Interviewer: The starting design is this minibinder: QKNLSSFEKRLFSFLDIIFNTGYSLFEKLVNSAGDLSEETKEKLLESFLKIALEGMKDVMEDEFPLGEDDDEQ

Its target is a TfoX N-terminal domain-containing protein from Pseudomonadota, possibly just one domain: MAAADSFHEYVKELFAGVGPVQIKRMFGGAGGYADGVMFLLLGNETIHIKVDDALKLELREEGSGPFAWTPQGGPRAGETIDLGYWRLPDSALDDPDEAAIWGRKALAVARAKAAGRPKKPARARAVKQKSSATSKTTKKNKR

Here is the predicted structure of the unmutated complex.
């Protein structure tokens, strides 16, 4: 618990060159957001950044790889599914200038994806939704 | 696969449940439609898998399912 709080503060400082980063905890990990757009996936002392196909090529050259889910059942059991976040290169972990370069690229990817999604009419969340900030959320397309 | 972190276990368990439950429900619906050819059923199930994976990534980014403050601080 104290280690997780220290890690999230380290992440905020590491990516300060991108701008203010907000941390939202879930599943024992967290998401890192800039202006309400998620561009970081934070695990147990791990940092992955949002990618598109072009950014994957750059990250592969740095020895990075995807944060991946292997379903345990169903029609895709045993397959490895890239969740769209790749590991921050090790060289950036103690170099805020390099981390900011990668972070800005990841944020640009995330913003482009968000801008391309259809916007739904504002719809009241069910009875309540506890969020860390009093955020007015726009919902992605859901059934 | 190596040992998964607590984060990975929780997230992947959630993804497993939603994906498999949704697929099972959709598969049952498709198989109950009496006028569909087997080729059409297969295309529908394949399309569901593609759409569901992209939708799950979007939901994960917009809002993780909310526990509360912390589940076990």
């Amino acid at each position: 618990m104290a280690a997780a709080d220290s890690f999230h503060e380290y992440v905020k400082e590491l990516f300060a060159g991108v701008g203010p980063v907000q941390i939202k905890r879930m599943f024992g990990g967290a998401g890192g957001y800039a202006d309400g757009v998620m561009f970081l996936l934070l695990g147990n002392e791990t940092i992955h950044i949002k990618v598109d196909d072009a950014l994957k090529l750059e990250l592969r050259e740095e020895g990075s790889g995807p944060f991946a889910w292997t379903p345990q059942g169903g029609p895709r059991a045993g397959e490895t599914i890239d969740l769209g976040y790749w590991r921050l290169p090790d060289s950036a972990l103690d170099d805020p200038d390099e981390a900011a370069i990668w972070g800005r690229k990841a944020l640009a990817v995330a913003r482009a994806k968000a801008a391309g999604r259809p916007k739904k009419p504002a719809r009241a969340r069910a009875v309540k939704q506890k969020s860390s900030a009093t955020s007015k959320t726009t919902k992605k397309n859901k059934r | 696969q190596k040992n998964l972190s607590s984060f990975e276990k929780r997230l992947f368990s959630f993804l497993d449940i939603i994906f498999n439950t949704g697929y099972s429900l959709f598969e049952k619906l498709v198989n109950s439609a009496g006028d569909l050819s087997e080729e059409t059923k297969e295309k529908l199930l394949e399309s569901f898998l593609k759409i569901a994976l992209e939708g799950m990534k979007d939901v994960m980014e917009d809002e993780f399912p909310l526990g509360e403050d912390d589940d076990e601080q």

How does the binder sit?

Designer: On two helices. In the first, F7, L11, F12, L15 and F19 cover the target's F27, F67 and W69. In the second, F64 meets the target's M26 and M38, while D58, E61 and D62 pair with basic residues. All structures and binding effects here are computed estimates that experiments would have to confirm.

Interviewer: Take mutations as the binder's, and the residues they touch as the target's. What does E63A do?

Designer: E63, in the second helix, only grazes R125. Predicted affinity rises, making this the best design so far. A63 rests on F27, and the binder's M60 gains L41 and L83. A small nonpolar group probably suits that aromatic neighbor better than a charge.

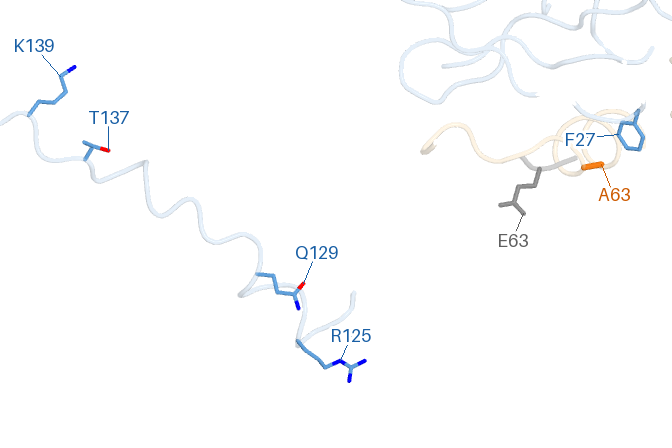
E63A with target F27 and R125, showing the old side chain in gray, the new in orange and target residues in blue. Here and below, any dashes link polar atoms that lie close in one sampled model; only those that persist from model to model count as bonds in the text.

Interviewer: And L11M/M60S on top of that?

Designer: L11 touches F27 and F67, and M60 touches L41, L83 and Y85. The modelled interaction gets much weaker. The binder shifts, M11 keeps only F67, and S60 just brushes M38. Lost hydrophobic packing is the likely cause, though either mutation could be responsible.

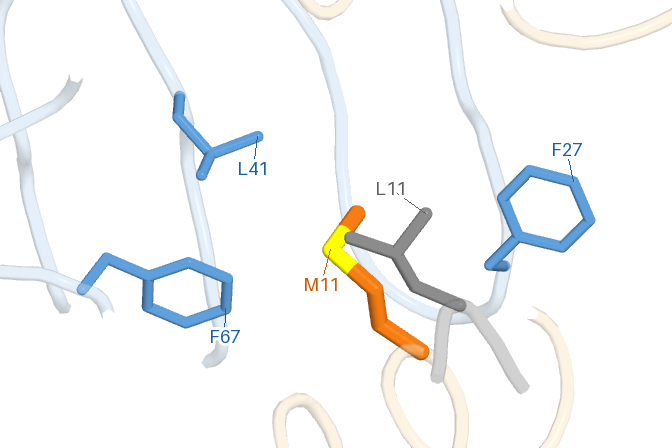
L11M with target F27, L41 and F67.

Interviewer: What about F64M?

Designer: F64 spans M26, F27, A30, G31, M38 and L41. The mutant ranks worse. Methionine loses F27, A30 and G31, so in this setting it seems to fill the pocket less fully.

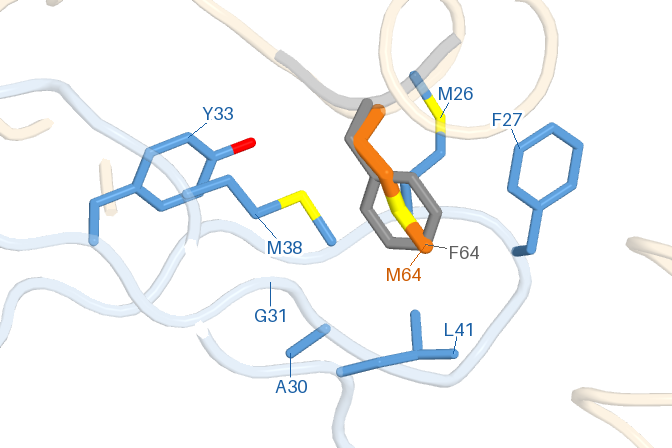
F64M among target M26, F27, A30, G31, M38 and L41.

Interviewer: How does F19Y fare?

Designer: F19 lies against W69. Predicted affinity hardly moves, so F19 stays. Tyrosine keeps W69, adds P71 and P75, and hydrogen-bonds to the P75 backbone, without evident benefit.

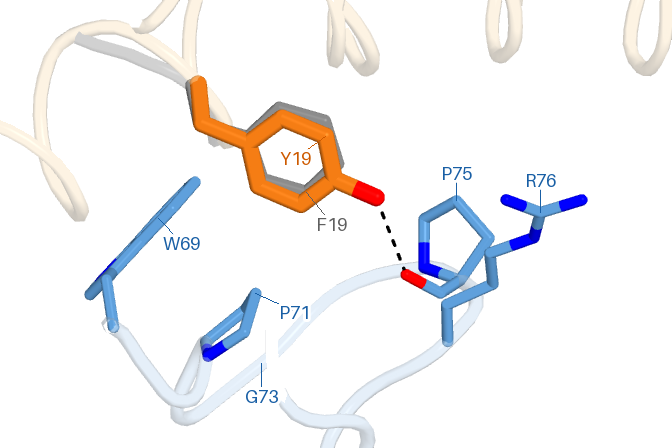
F19Y with target W69, P71 and P75.

Interviewer: And L49M/F64L?

Designer: L49 touches P75, and F64 occupies its pocket by M26. This mutant is far less likely to bind, by the model. M49 adds R76, but L64 loses A30, G31 and L41. Leucine may lack the reach, though its effect isn't isolated.

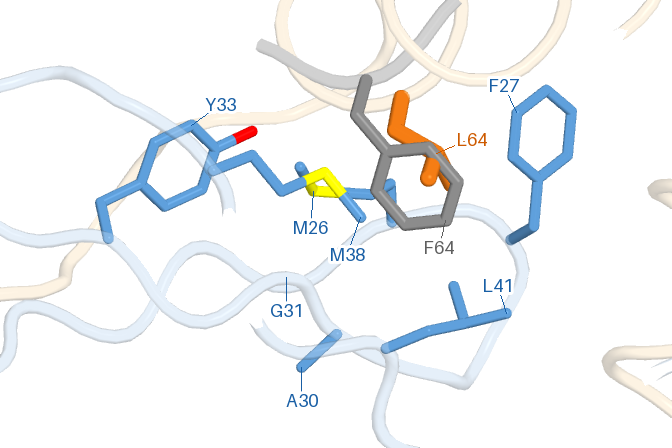
F64L with target M26, F27, A30, G31, M38 and L41.

Interviewer: What happens with F7S/G67H?

Designer: F7 nestles among F27, G28, G29, L41, G43 and F67, while the binder's loop residue G67 skims K24, Y33 and G36. The pair is predicted to impair binding severely. The model cannot place the binder reliably. Losing the ring plausibly removes an anchor, but histidine may contribute.

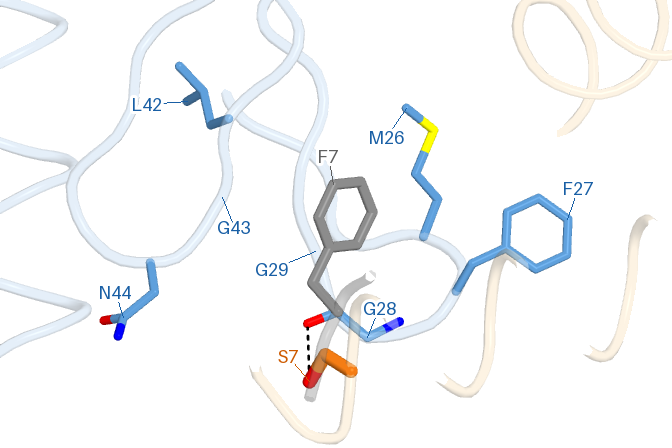
F7S with target F27, G28, G29 and G43.

Interviewer: And F14Y?

Designer: F14 leans on F27. The mutant ranks about the same and isn't kept. Tyrosine makes the same contact, and its hydroxyl appears to add little.

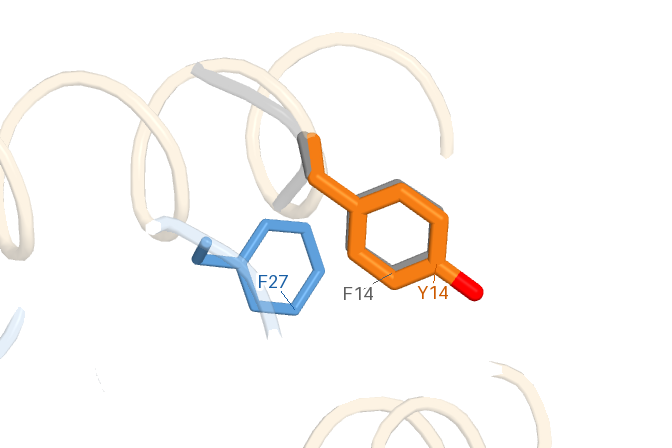
F14Y beside target F27.

Interviewer: What about E61D?

Designer: E61 forms a salt bridge with K50 and a hydrogen bond with Y85. Predicted affinity falls. Aspartate retains both, but the binder's M60 loses L41. Perhaps the shorter side chain holds its partners at the expense of nearby packing.

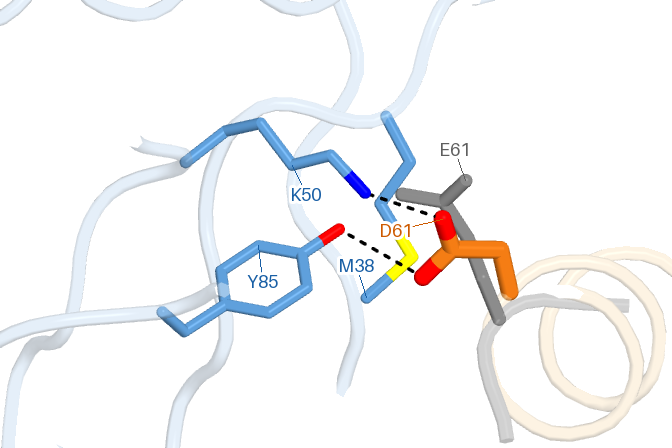
E61D with target M38, K50 and Y85.

Interviewer: How about E46F/A63L?

Designer: E46 pairs with R76, and A63 sits on F27. The modelled interaction gets weaker. F46 finds no stable partner, while L63 still touches F27. The lost salt bridge is a reasonable suspect, as is leucine's bulk.

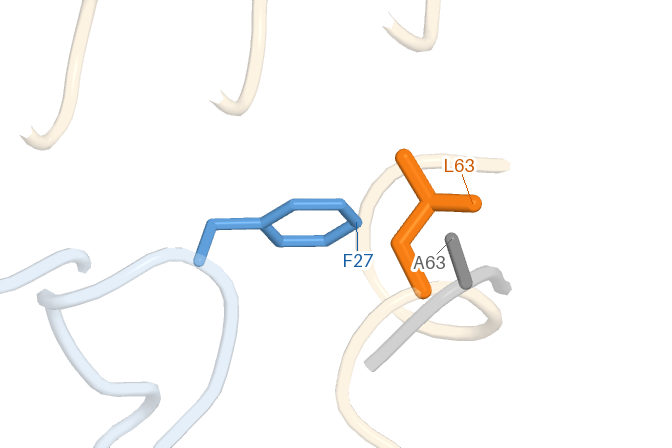
A63L beside target F27.

Interviewer: And F7W/D58N?

Designer: F7 lies along the glycine-rich stretch after F27, and D58 is marginally in touch with R117. This mutant ranks worse. W7 keeps the other partners but loses F27, as does the binder's F64, and N58 stays marginal. The larger ring may fit poorly, or the missing charge may matter.

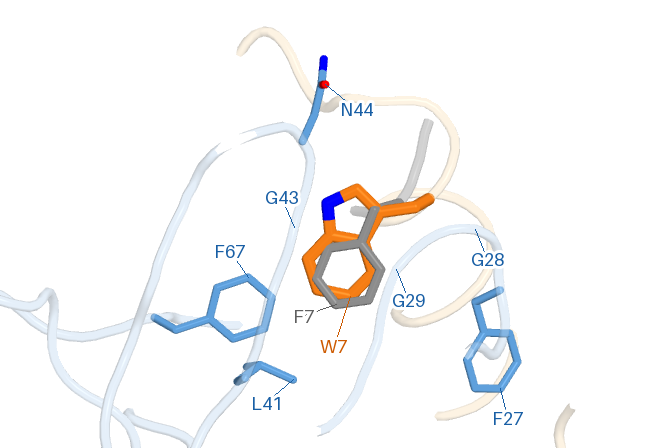
F7W with target F27, G28, G29, L41, G43 and F67.

Interviewer: What does K57S/D69P do?

Designer: K57 touches L83 but sits near the target's positive K56. D69, in the binder's tail, grazes K24. The mutant is more likely to bind, by the model, and becomes the best design so far. S57 keeps L83, P69 has no lasting contact, and the binder's L53 gains W69. Relieving charge repulsion may help, though proline could also stiffen the tail.

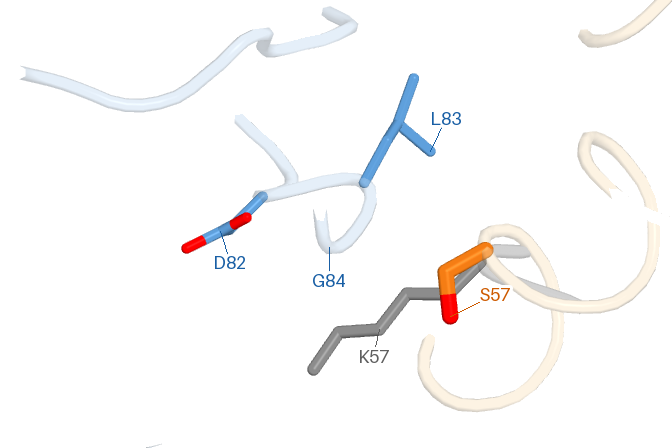
K57S with target D82, L83 and G84.

Interviewer: And F64M in this new background?

Designer: F64 still spans its pocket from M26 to L41. Predicted affinity falls. M64 holds M26, F27 and M38 but loses A30, G31 and L41, again suggesting incomplete filling.

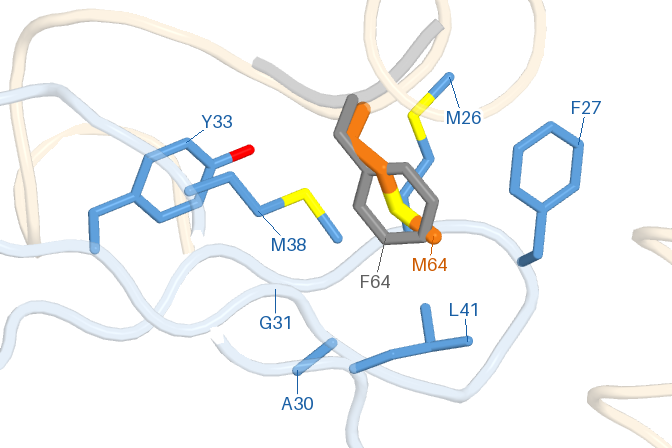
F64M among target M26, F27, A30, G31, M38 and L41.

Interviewer: What about E68I?

Designer: E68, in the tail, lightly brushes Q22, D35 and G36. The mutation is predicted to impair binding. I68 gains a backbone hydrogen bond with R25, while the binder's P65 loses M26. These contacts don't clearly explain the result.

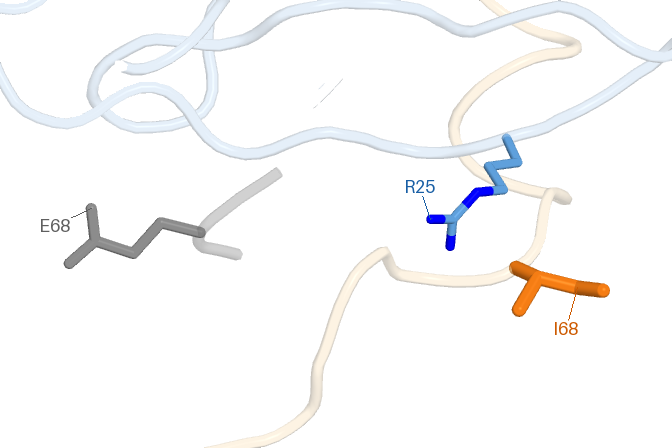
E68I near target R25, with the old binder laid onto the new pose.

Interviewer: And L49S/F64M/P65A?

Designer: L49 touches P75 and R76, F64 fills its pocket, and P65 meets K24 and M26, with its backbone hydrogen-bonded to Y33. The modelled interaction gets stronger, so this is now the best design so far. S49 keeps P75, and M64 holds all the ring's partners except G31. The backbones of M64 and A65 both bond to Y33, and A65 also bonds to K24. Removing proline frees a backbone NH and may let methionine settle in, but no mutation can take sole credit.

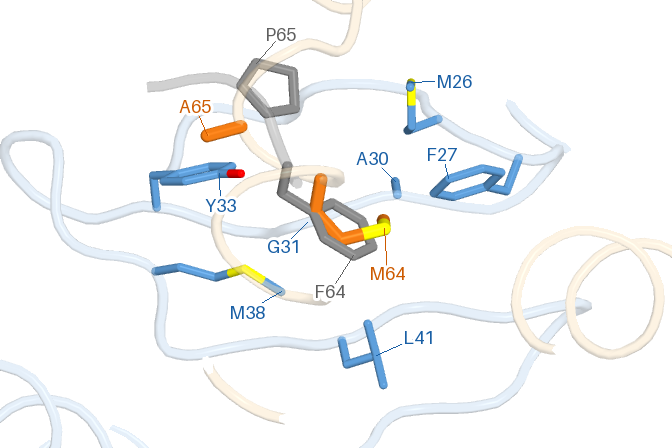
F64M and P65A with target M26, F27, A30, Y33, M38 and L41.

Interviewer: How does L53A/E68I compare?

Designer: L53 contacts W69, R76 and I81, and E68 now has the backbone bond to R25. Predicted affinity is essentially unchanged, and neither is kept. A53 scarcely reaches I81, while I68 preserves the bond. The binder's F19 and S49 pick up R76, possibly compensating.

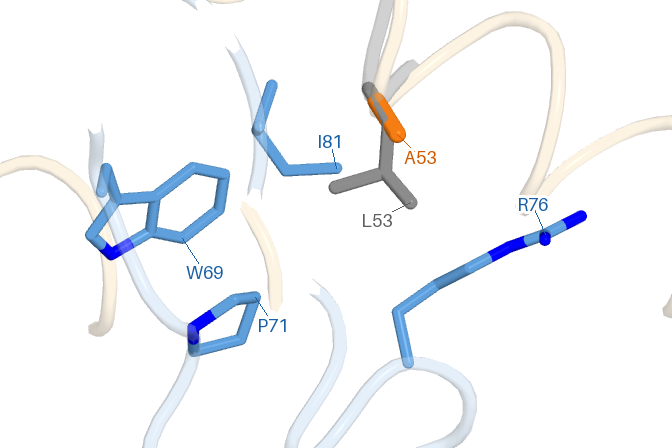
L53A with target W69, R76 and I81.

Interviewer: And I17R/L53A/E68I?

Designer: I17, in the first helix, has no consistent target contact, and L53 and E68 start as before. The mutant ranks about level and isn't kept. R17 finds no partner either, A53 skims R76 and I81, and I68 keeps its bond. The binder's F19 gains P75 and R76, perhaps again covering for the lost leucine.

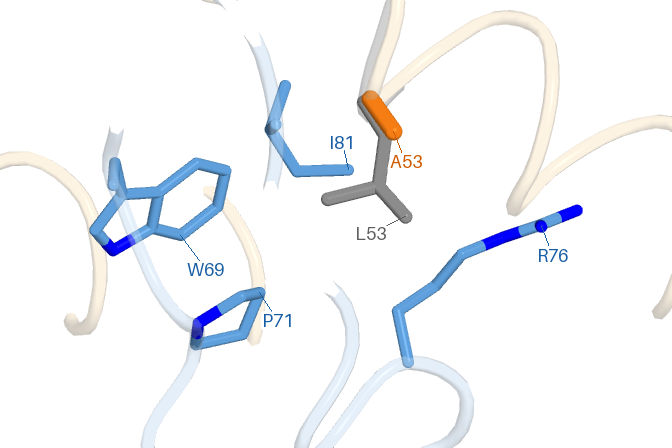
L53A with target W69, P71, R76 and I81.

Interviewer: Which design comes out best overall?

Designer: The one carrying L49S/K57S/E63A/F64M/P65A/D69P. It ranks far better than the start, with a confidently predicted interface.

Its sequence is: QKNLSSFEKRLFSFLDIIFNTGYSLFEKLVNSAGDLSEETKEKLLESFSKIALEGMSDVMEDAMALGEPDDEQ

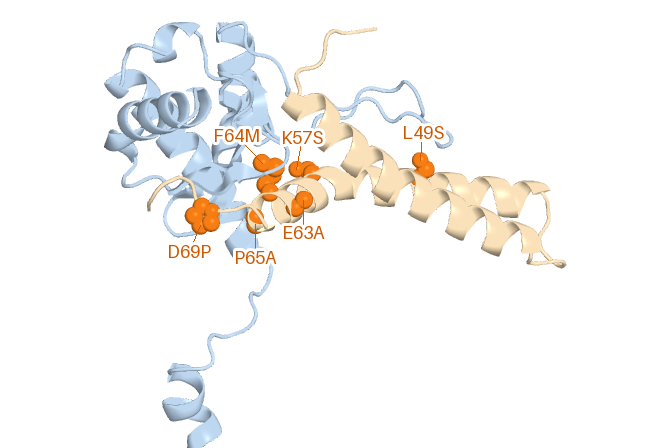
The whole final complex, with the target pale blue, the binder pale orange and side chains that differ from the start as orange spheres.

Interviewer: So what does this target want from a binder?

Designer: The predictions favor broad hydrophobic coverage of its F27, F67, W69, L41 and L83, supplied by the binder's F7, L11, F12, L15 and M60. Binder position 64 needs a large nonpolar side chain: phenylalanine, or methionine when accompanied by S49 and A65. Small residues suit 57 and 63, and tyrosine is tolerated at 14 and 19.

They also favor the binder's E61 facing the target's K50 and Y85, E46 facing R76, and backbone hydrogen bonds from around binder positions 64 to 68 to the target's K24, R25 and Y33. They argue against shortening E61 and, less certainly because those mutations come in pairs, against replacing F7, shrinking M60 or putting a positive charge near the target's K56.